Interviewer: How does a binder cover exposed hydrophobic side chains while accommodating the charged ones around them? That is the problem at this site on the repressor LexA from Flavobacteriaceae.

The target sequence is: MNRIKEVLEDKGIKQTWLAEKLNKSYNMVNAYVQNRRQPSLELLFEIAHILNVEARDLLDVNDAVFRPKNPDSDTVNIPLIGAVACGLPTFAEEHIEAQIPIATQLVKNPSDYFLLRATGDSMNTKGIDSGDLLLIKRQQTAETGDLVLALIDDEATVKEFRHNGSTIVLKPHSTNTKHQPIILTTDFKIQGVVAEVIKM

The starting minibinder, 81 residues long, is: DDDGKQRYLQFTTDDNLVILIDYYRDGDNLVIYLFIYYTDDDDPDDEDNRVLVLHARYIIPADSLLDFVLDVLLYVEKQSQ

Predicted structure:
Amino acid sequence: MNRIKEVLEDKGIKQTWLAEKLNKSYNMVNAYVQNRRQPSLELLFEIAHILNVEARDLLDVNDAVFRPKNPDSDTVNIPLIGAVACGLPTFAEEHIEAQIPIATQLVKNPSDYFLLRATGDSMNTKGIDSGDLLLIKRQQTAETGDLVLALIDDEATVKEFRHNGSTIVLKPHSTNTKHQPIILTTDFKIQGVVAEVIKM
Amino acid sequence: DDDGKQRYLQFTTDDNLVILIDYYRDGDNLVIYLFIYYTDDDDPDDEDNRVLVLHARYIIPADSLLDFVLDVLLYVEKQSQ
Repeated sequence: MNRIKEVLEDKGIKQTWLAEKLNKSYNMVNAYVQNRRQPSLELLFEIAHILNVEARDLLDVNDAVFRPKNPDSDTVNIPLIGAVACGLPTFAEEHIEAQIPIATQLVKNPSDYFLLRATGDSMNTKGIDSGDLLLIKRQQTAETGDLVLALIDDEATVKEFRHNGSTIVLKPHSTNTKHQPIILTTDFKIQGVVAEVIKM
Repeated sequence: DDDGKQRYLQFTTDDNLVILIDYYRDGDNLVIYLFIYYTDDDDPDDEDNRVLVLHARYIIPADSLLDFVLDVLLYVEKQSQ
């Protein structure tokens, strides 16, 4: 909601005058004043300038729309998994820490995705810092260059997947030189590919 | 008492960005999910026409919402320069 009406009333300014200054129709300005439409960001700042107020004076965050979010149109809940359980092929409900709203553009098929919290610093030069949420697309395959979640000896790790003929290398990207590439010739499982990093 | 109740704010730009601030109160804090979408010229309300530009999560003091909103709006306005 905006506070344009209140500011106009406080300053004794007519909507017709504001419409003229903005080069907008009266009907358009009336729609803004009555909160039937919201001005664009640029127009909001222009209105603030014309009325000699700060943009904060035109915003009413306390009367922000108290409408239930439409979860099917804007976001979808994706489970945050507390740990990738050793040897378990499924993410049972007892491993779910929370349901996190994720933009529907990222997750057209919500059952294909889950979230993990990043730990450590093995990928910090790829923009993954400890505490960030990783949106993982469930899959068992990867291409060279993908960031993957892999299970190795019951421990989950996030690394760059590289395939060099018969050799698979999981490469770290870190300012910490203790992290070394992992060369895999045996027993590992790809759990998915990092689709997005959600900064915390 | 509004603990846990989901609310949202939405803003648009002349450059076809949509800023969605989806939040709820958790005690003395707000948990905020910020989404910025780019929409095509033809239909800004079509969900299939959106391209996600930014998705971020913040935890702020409950009395700081207006300052947070203004920071986001100013940041987005600067990027359109």

Designer: None of these binders has been made or tested, so every structure and binding effect is a prediction. Each design is compared with the baseline, the best binder up to that point.

Interviewer: Does E77Y, in the binder's helix, make it a weaker binder?

Designer: No, it is predicted to be far stronger. The starting design has no reliable placement, whereas Tyr77 lies against target Glu42 and Phe45. Replacing an acid with a ring probably removes repulsion from Glu42 and helps cover Phe45. This becomes the baseline.

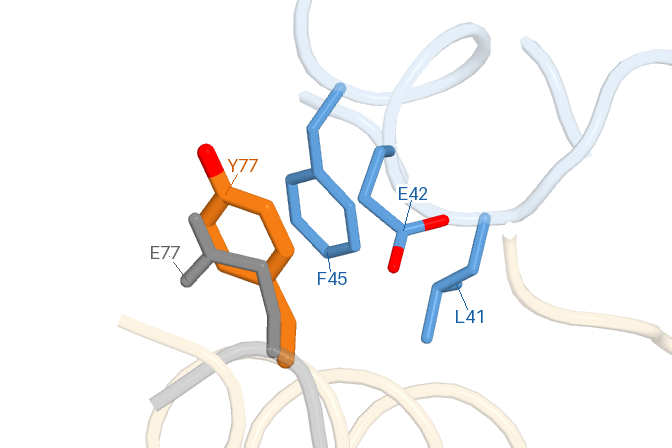
E77Y, with the old side chain gray, the new one orange, and target Leu41, Glu42 and Phe45 blue. Throughout, dashed lines are the polar contacts of just the one model drawn; a bond that most other predictions lack is treated as absent in the text.

Interviewer: Does L66Y, in the same helix, weaken or strengthen the association?

Designer: It weakens it greatly in the prediction. Leu66 rests against target Leu59 and Val61, but with tyrosine the binder has no dependable pose. The larger, polar-tipped ring may not fit that hydrophobic patch.

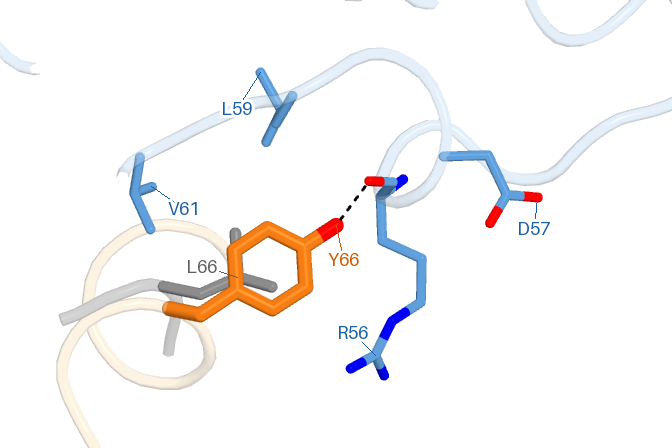
L66Y with target Arg56, Asp57, Leu59 and Val61.

Interviewer: Would you keep or drop R57E, in the fourth strand?

Designer: Drop it; predicted binding suffers. Arg57 contacts target Met200, while Glu57 meets target Ile198 in a shifted pose, and binder Val69 loses target Val61. The cost may come from that rearrangement, since no salt bridge is lost.

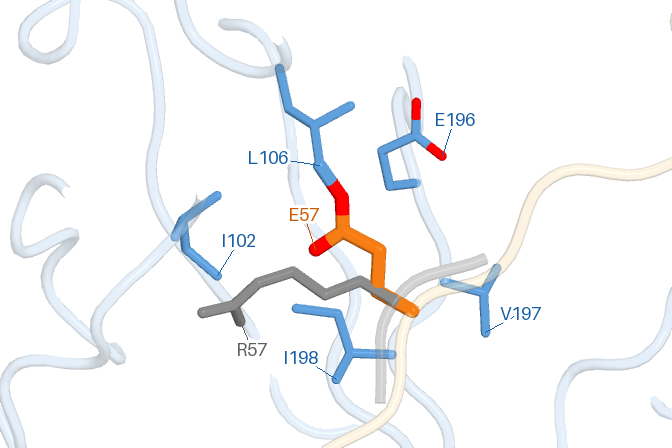
R57E, the old binder overlaid on the new pose, with target Glu196 and Ile198.

Interviewer: Choose one label for L74Y, in the helix: beneficial, detrimental or neutral.

Designer: Neutral, as modelled. Either side chain lies against target Phe45, so the ring apparently adds little to what leucine supplies. Leu74 stays.

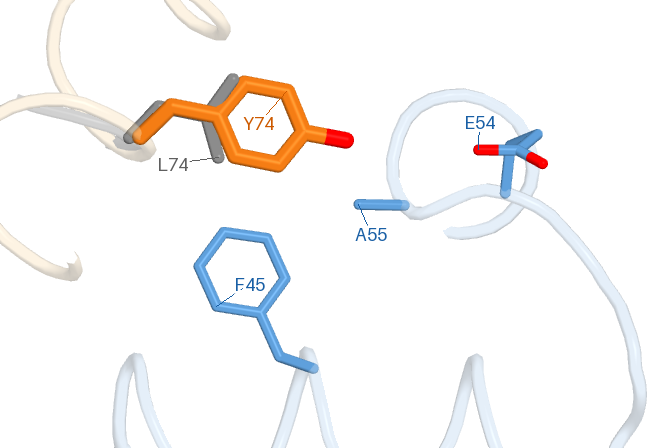
L74Y with target Phe45, Glu54 and Ala55.

Interviewer: True or false: the loop substitution E47D makes a weaker binder.

Designer: False; predicted binding barely shifts. Glu47 leans on target Lys108 and shares a backbone hydrogen bond with it, while the shorter Asp47 only grazes it. That contact seems to matter little, and the baseline stands.

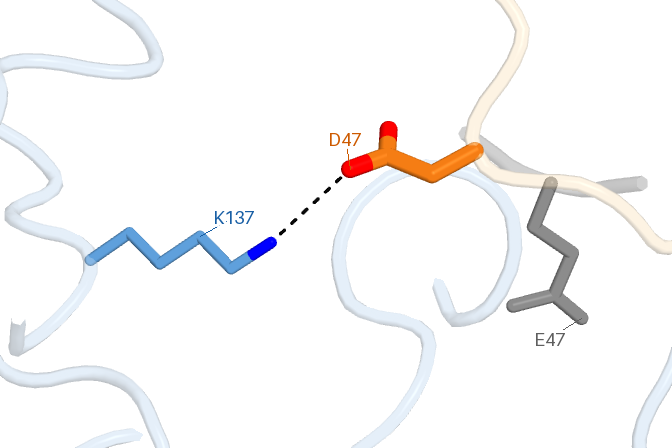
E47D, the old binder overlaid on the new pose, with target Lys137.

Interviewer: Can L73P, in the helix, out-bind the baseline?

Designer: No, it is predicted to fall far short. Leu73 nestles against target Leu41 and Leu59, and with proline no convincing pose remains. Proline lacks the amide hydrogen a helix needs, so it probably distorts the helix as well as removing hydrophobic contact.

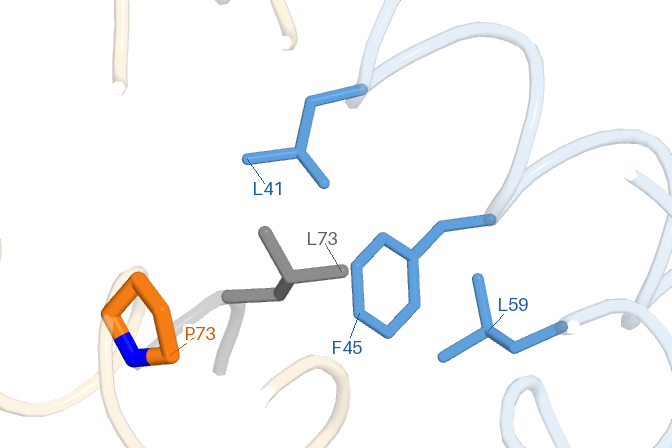
L73P, laid onto the earlier pose, with target Leu41, Phe45 and Leu59.

Interviewer: Does T12V, in the first strand, weaken binding?

Designer: No, computed binding is essentially unchanged. Both residues form a main-chain hydrogen bond with target Leu41, which does not require threonine's hydroxyl. Thr12 stays.

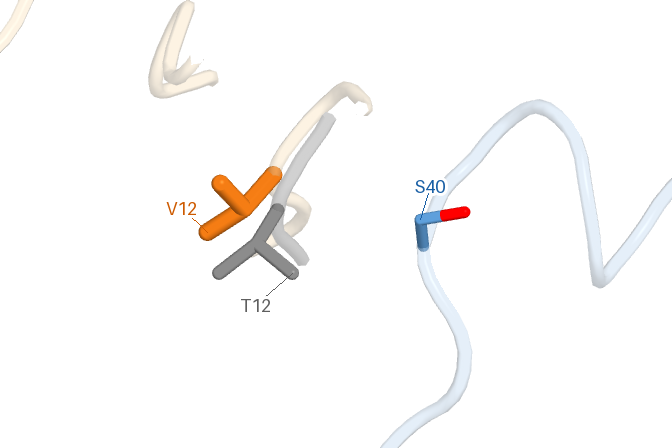
T12V with target Ser40.

Interviewer: Does the helix substitution L65V weaken or strengthen the association?

Designer: It is predicted to weaken it. Leu65 sits against target Val61, which the shorter valine scarcely reaches. Binder Leu9, Phe35 and Leu52 also lose target Val61, Leu106 and Glu196, respectively. Leucine's reach appears useful, so it remains.

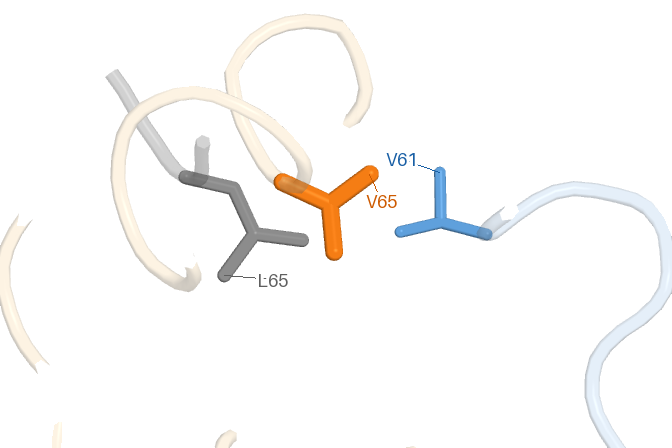
L65V with target Val61.

Interviewer: Back in the loop, would you keep or drop E47Q?

Designer: Either way; expected binding hardly moves. Gln47 still contacts target Lys108, without the backbone hydrogen bond or the negative charge, suggesting that neither contributes much. The baseline retains Glu47.

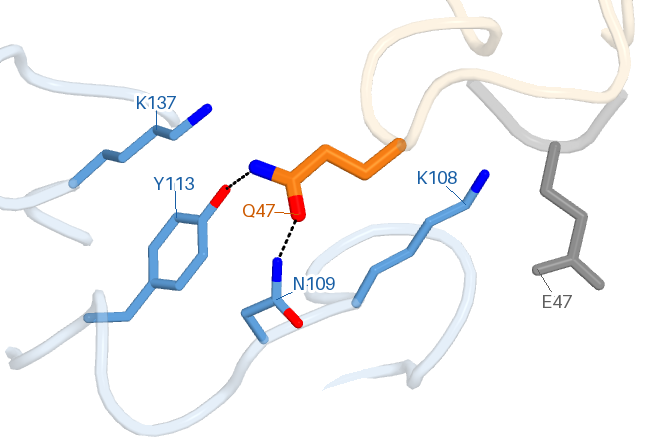
E47Q, the old binder overlaid on the new pose, with target Lys108, Asn109, Tyr113 and Lys137.

Interviewer: Is L70Y, in the helix, beneficial, detrimental or neutral?

Designer: Beneficial, by prediction. Leu70 contacts target Arg56 and Leu59, and Tyr70 keeps both while adding target Ala55. There seems to be room here for a broad ring to cover more surface. Tyr70 joins Tyr77 in the baseline.

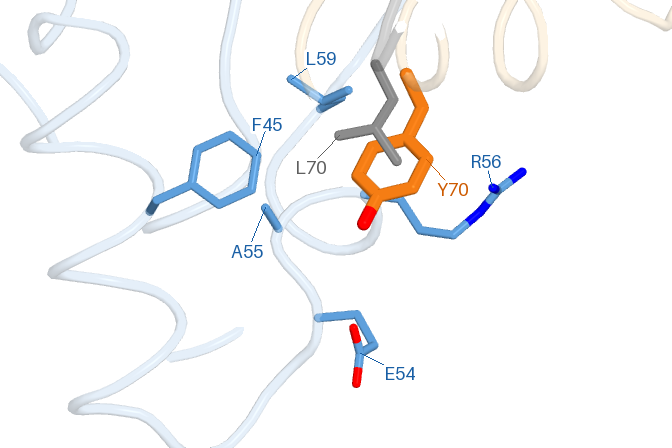
L70Y with target Ala55, Arg56 and Leu59.

Interviewer: True or false: A56S, in the fourth strand, weakens binding.

Designer: False; modelled binding is about the same. Alanine and serine both just brush target Lys199. Binder Phe35 loses target Ala103 and binder His55 loses target Leu106, at no evident cost. Ala56 stays.

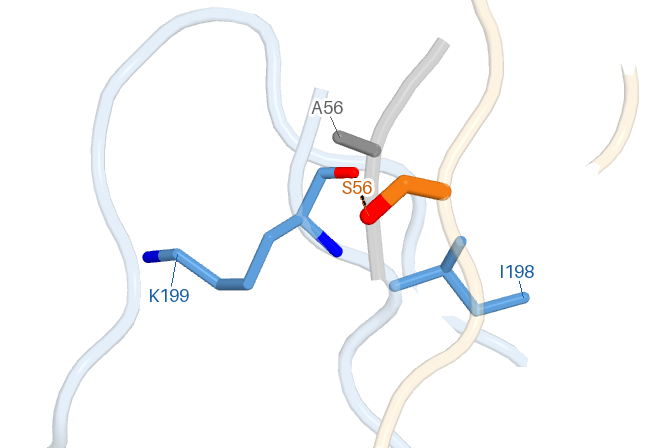
A56S with target Ile198 and Lys199.

Interviewer: Can Q6Y, in the first strand, out-bind the baseline?

Designer: No, the prediction is a tie. Gln6 contacts target Pro101, whereas Tyr6 meets target Asp74 and pairs backbones with target Arg67. Binder Leu54 gains target Lys199, but binder Tyr33 loses target Ile100, and binder Arg57 loses target Lys199 and Met200. Gains and losses may cancel, and Gln6 stays.

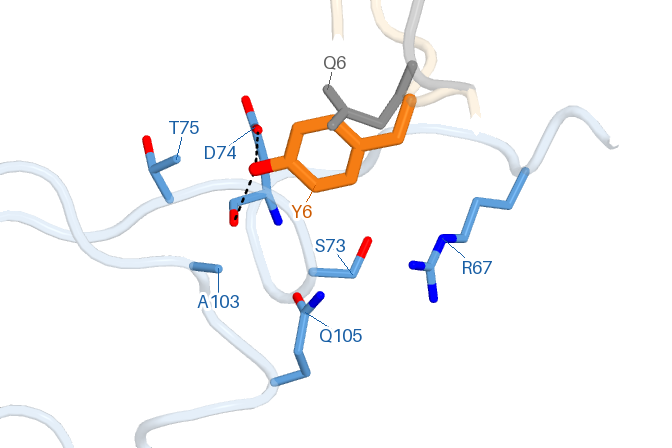
Q6Y, the old binder overlaid on the new pose, with target Arg67 and Asp74.

Interviewer: With Tyr70 present, does E47D make a weaker binder?

Designer: No, predicted binding is again unchanged. Glu47 now only skims target Thr104, Gln105 and Lys108. Asp47 settles against Gln105, and binder Gln6 gains target Arg67. This loop position looks tolerant, and the substitution is not carried forward.

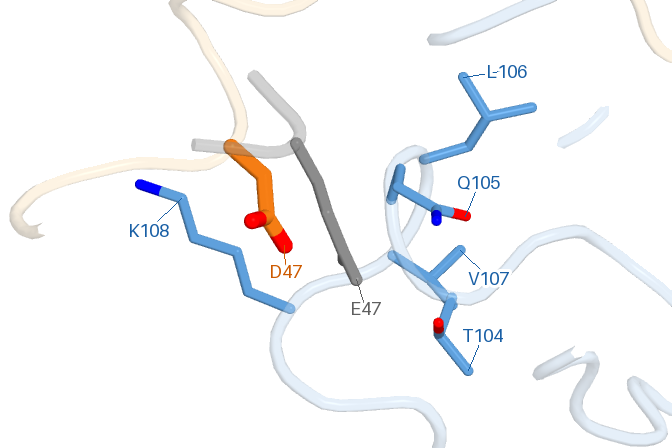
E47D with target Thr104, Gln105 and Lys108.

Interviewer: Does D22T, in the second strand, weaken or strengthen the association?

Designer: Neither, as computed. Asp22 touches target Thr75, while Thr22 finds no lasting partner, and binder Tyr70 gains target Phe45. The acid seems dispensable in this pose, though the baseline keeps it.

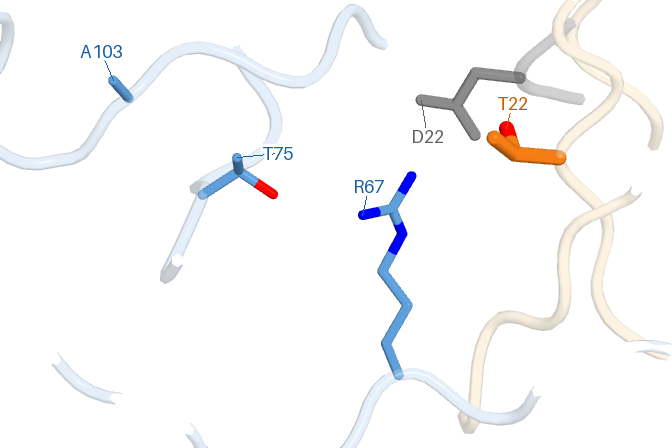
D22T with target Arg67, Thr75 and Ala103.

Interviewer: Would you keep or drop H55S, in the fourth strand?

Designer: Keep it; predicted binding improves. His55 lies against target Leu106 and Ile198, whereas Ser55 lightly touches target Thr75 and Asn77 in a shifted pose. Binder Tyr37 now rests against target Asp72 and hydrogen-bonds to it, while binder Tyr33 loses target Ile100 and Pro101, and binder Phe35 loses target Ala103. Serine's own contacts do not explain the gain; its small size may permit a better seating. This is the new baseline.

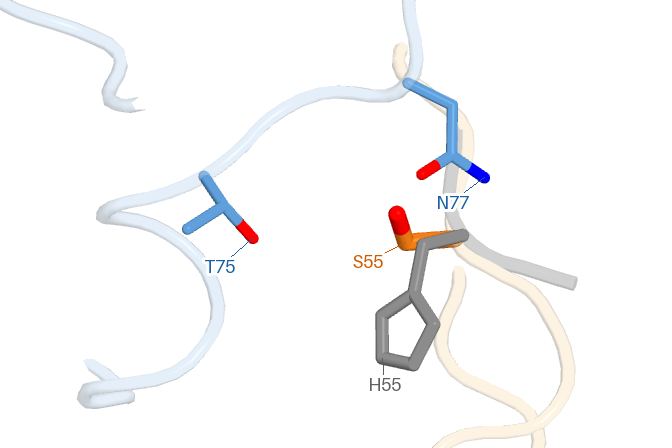
H55S, the old binder overlaid on the new pose, with target Thr75 and Asn77.

Interviewer: Which label fits D22E: beneficial, detrimental or neutral?

Designer: Detrimental, in the prediction. Asp22 now forms a salt bridge with target Arg67. Glu22 preserves it and adds packing there, but the pose moves, binder Arg50 approaches that same positive arginine, and binder Tyr37 loses target Asp72. The extra length plausibly holds the bridge at the expense of the surrounding fit. Asp22 stays.

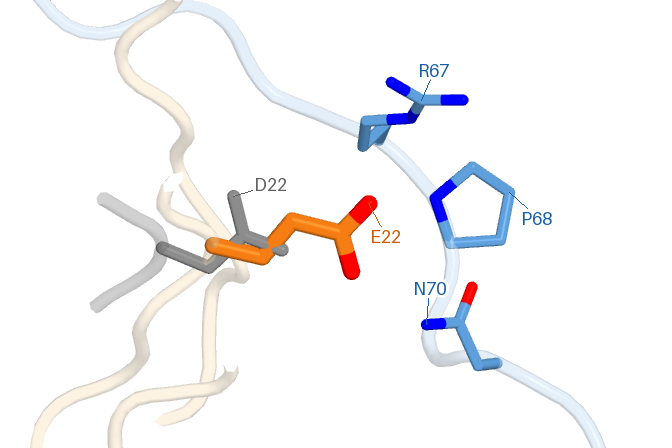
D22E with target Arg67, Pro68 and Asn70.

Interviewer: True or false: R7I, in the first strand, makes a weaker binder.

Designer: True, it is predicted to be far weaker. Arg7 lies along target Ala64 and Phe66, while Ile7 only grazes target Arg67. The pose shifts: binder Tyr8 loses its backbone bond to target Val65, and binder Leu9 and Tyr37 lose target Val61 and Asp72. New contacts from binder Phe35 and Ser55 to target Leu106 and Glu196 do not compensate. Arginine's long chain may help hold this strand in place.

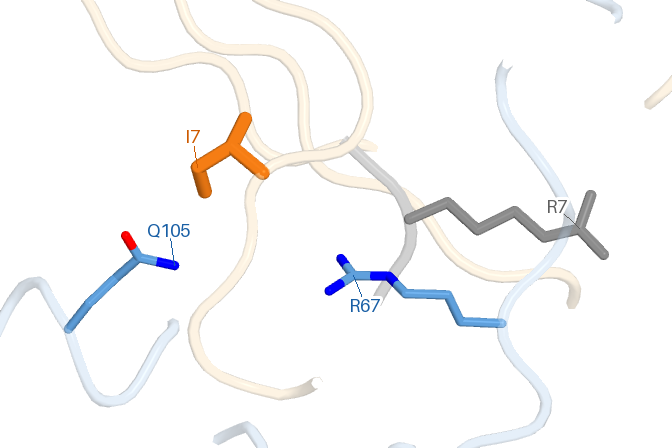
R7I, the old binder overlaid on the new pose, with target Arg67 and Gln105.

Interviewer: Which design is best overall?

Designer: The one combining E77Y, L70Y and H55S. It has a confidently modelled interface and is predicted to bind far better than the start.

Its sequence is: DDDGKQRYLQFTTDDNLVILIDYYRDGDNLVIYLFIYYTDDDDPDDEDNRVLVLSARYIIPADSLLDFVYDVLLYVYKQSQ

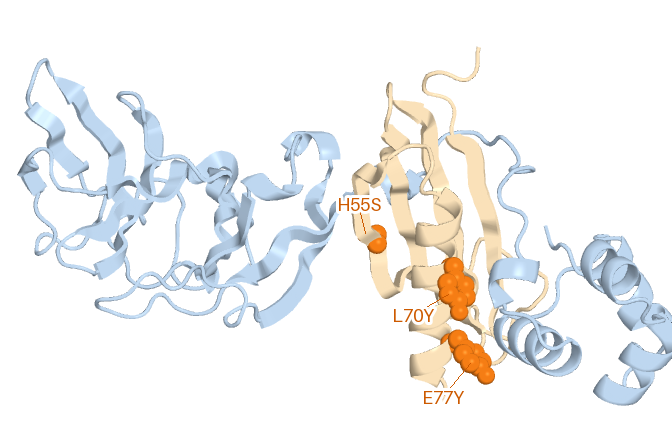
The final complex, with the target pale blue, the binder pale orange, and side chains that differ from the start as orange spheres.

Interviewer: What does this target want from a binder?

Designer: The predictions favor a hydrophobic helix face over target Leu41, Phe45, Leu59 and Val61. On the binder, that means tyrosines at 70 and 77, leucines at 65, 66 and 73, and either at 74, with Asp67 forming a salt bridge to target Arg56.

They also favor a first strand whose backbone bonds through binder Gln6, Tyr8 and Thr12 to target Arg67, Val65 and Leu41, supported by binder Arg7. A small serine at binder position 55 accompanies the preferred pose, in which binder Asp22 pairs with target Arg67 and binder Tyr37 with target Asp72.

Binder positions 6, 12, 47 and 56 tolerate the substitutions tried. The predictions argue against glutamate at 22, 57 or 77, isoleucine at 7, a shorter side chain at 65, a bulky ring at 66 and proline at 73.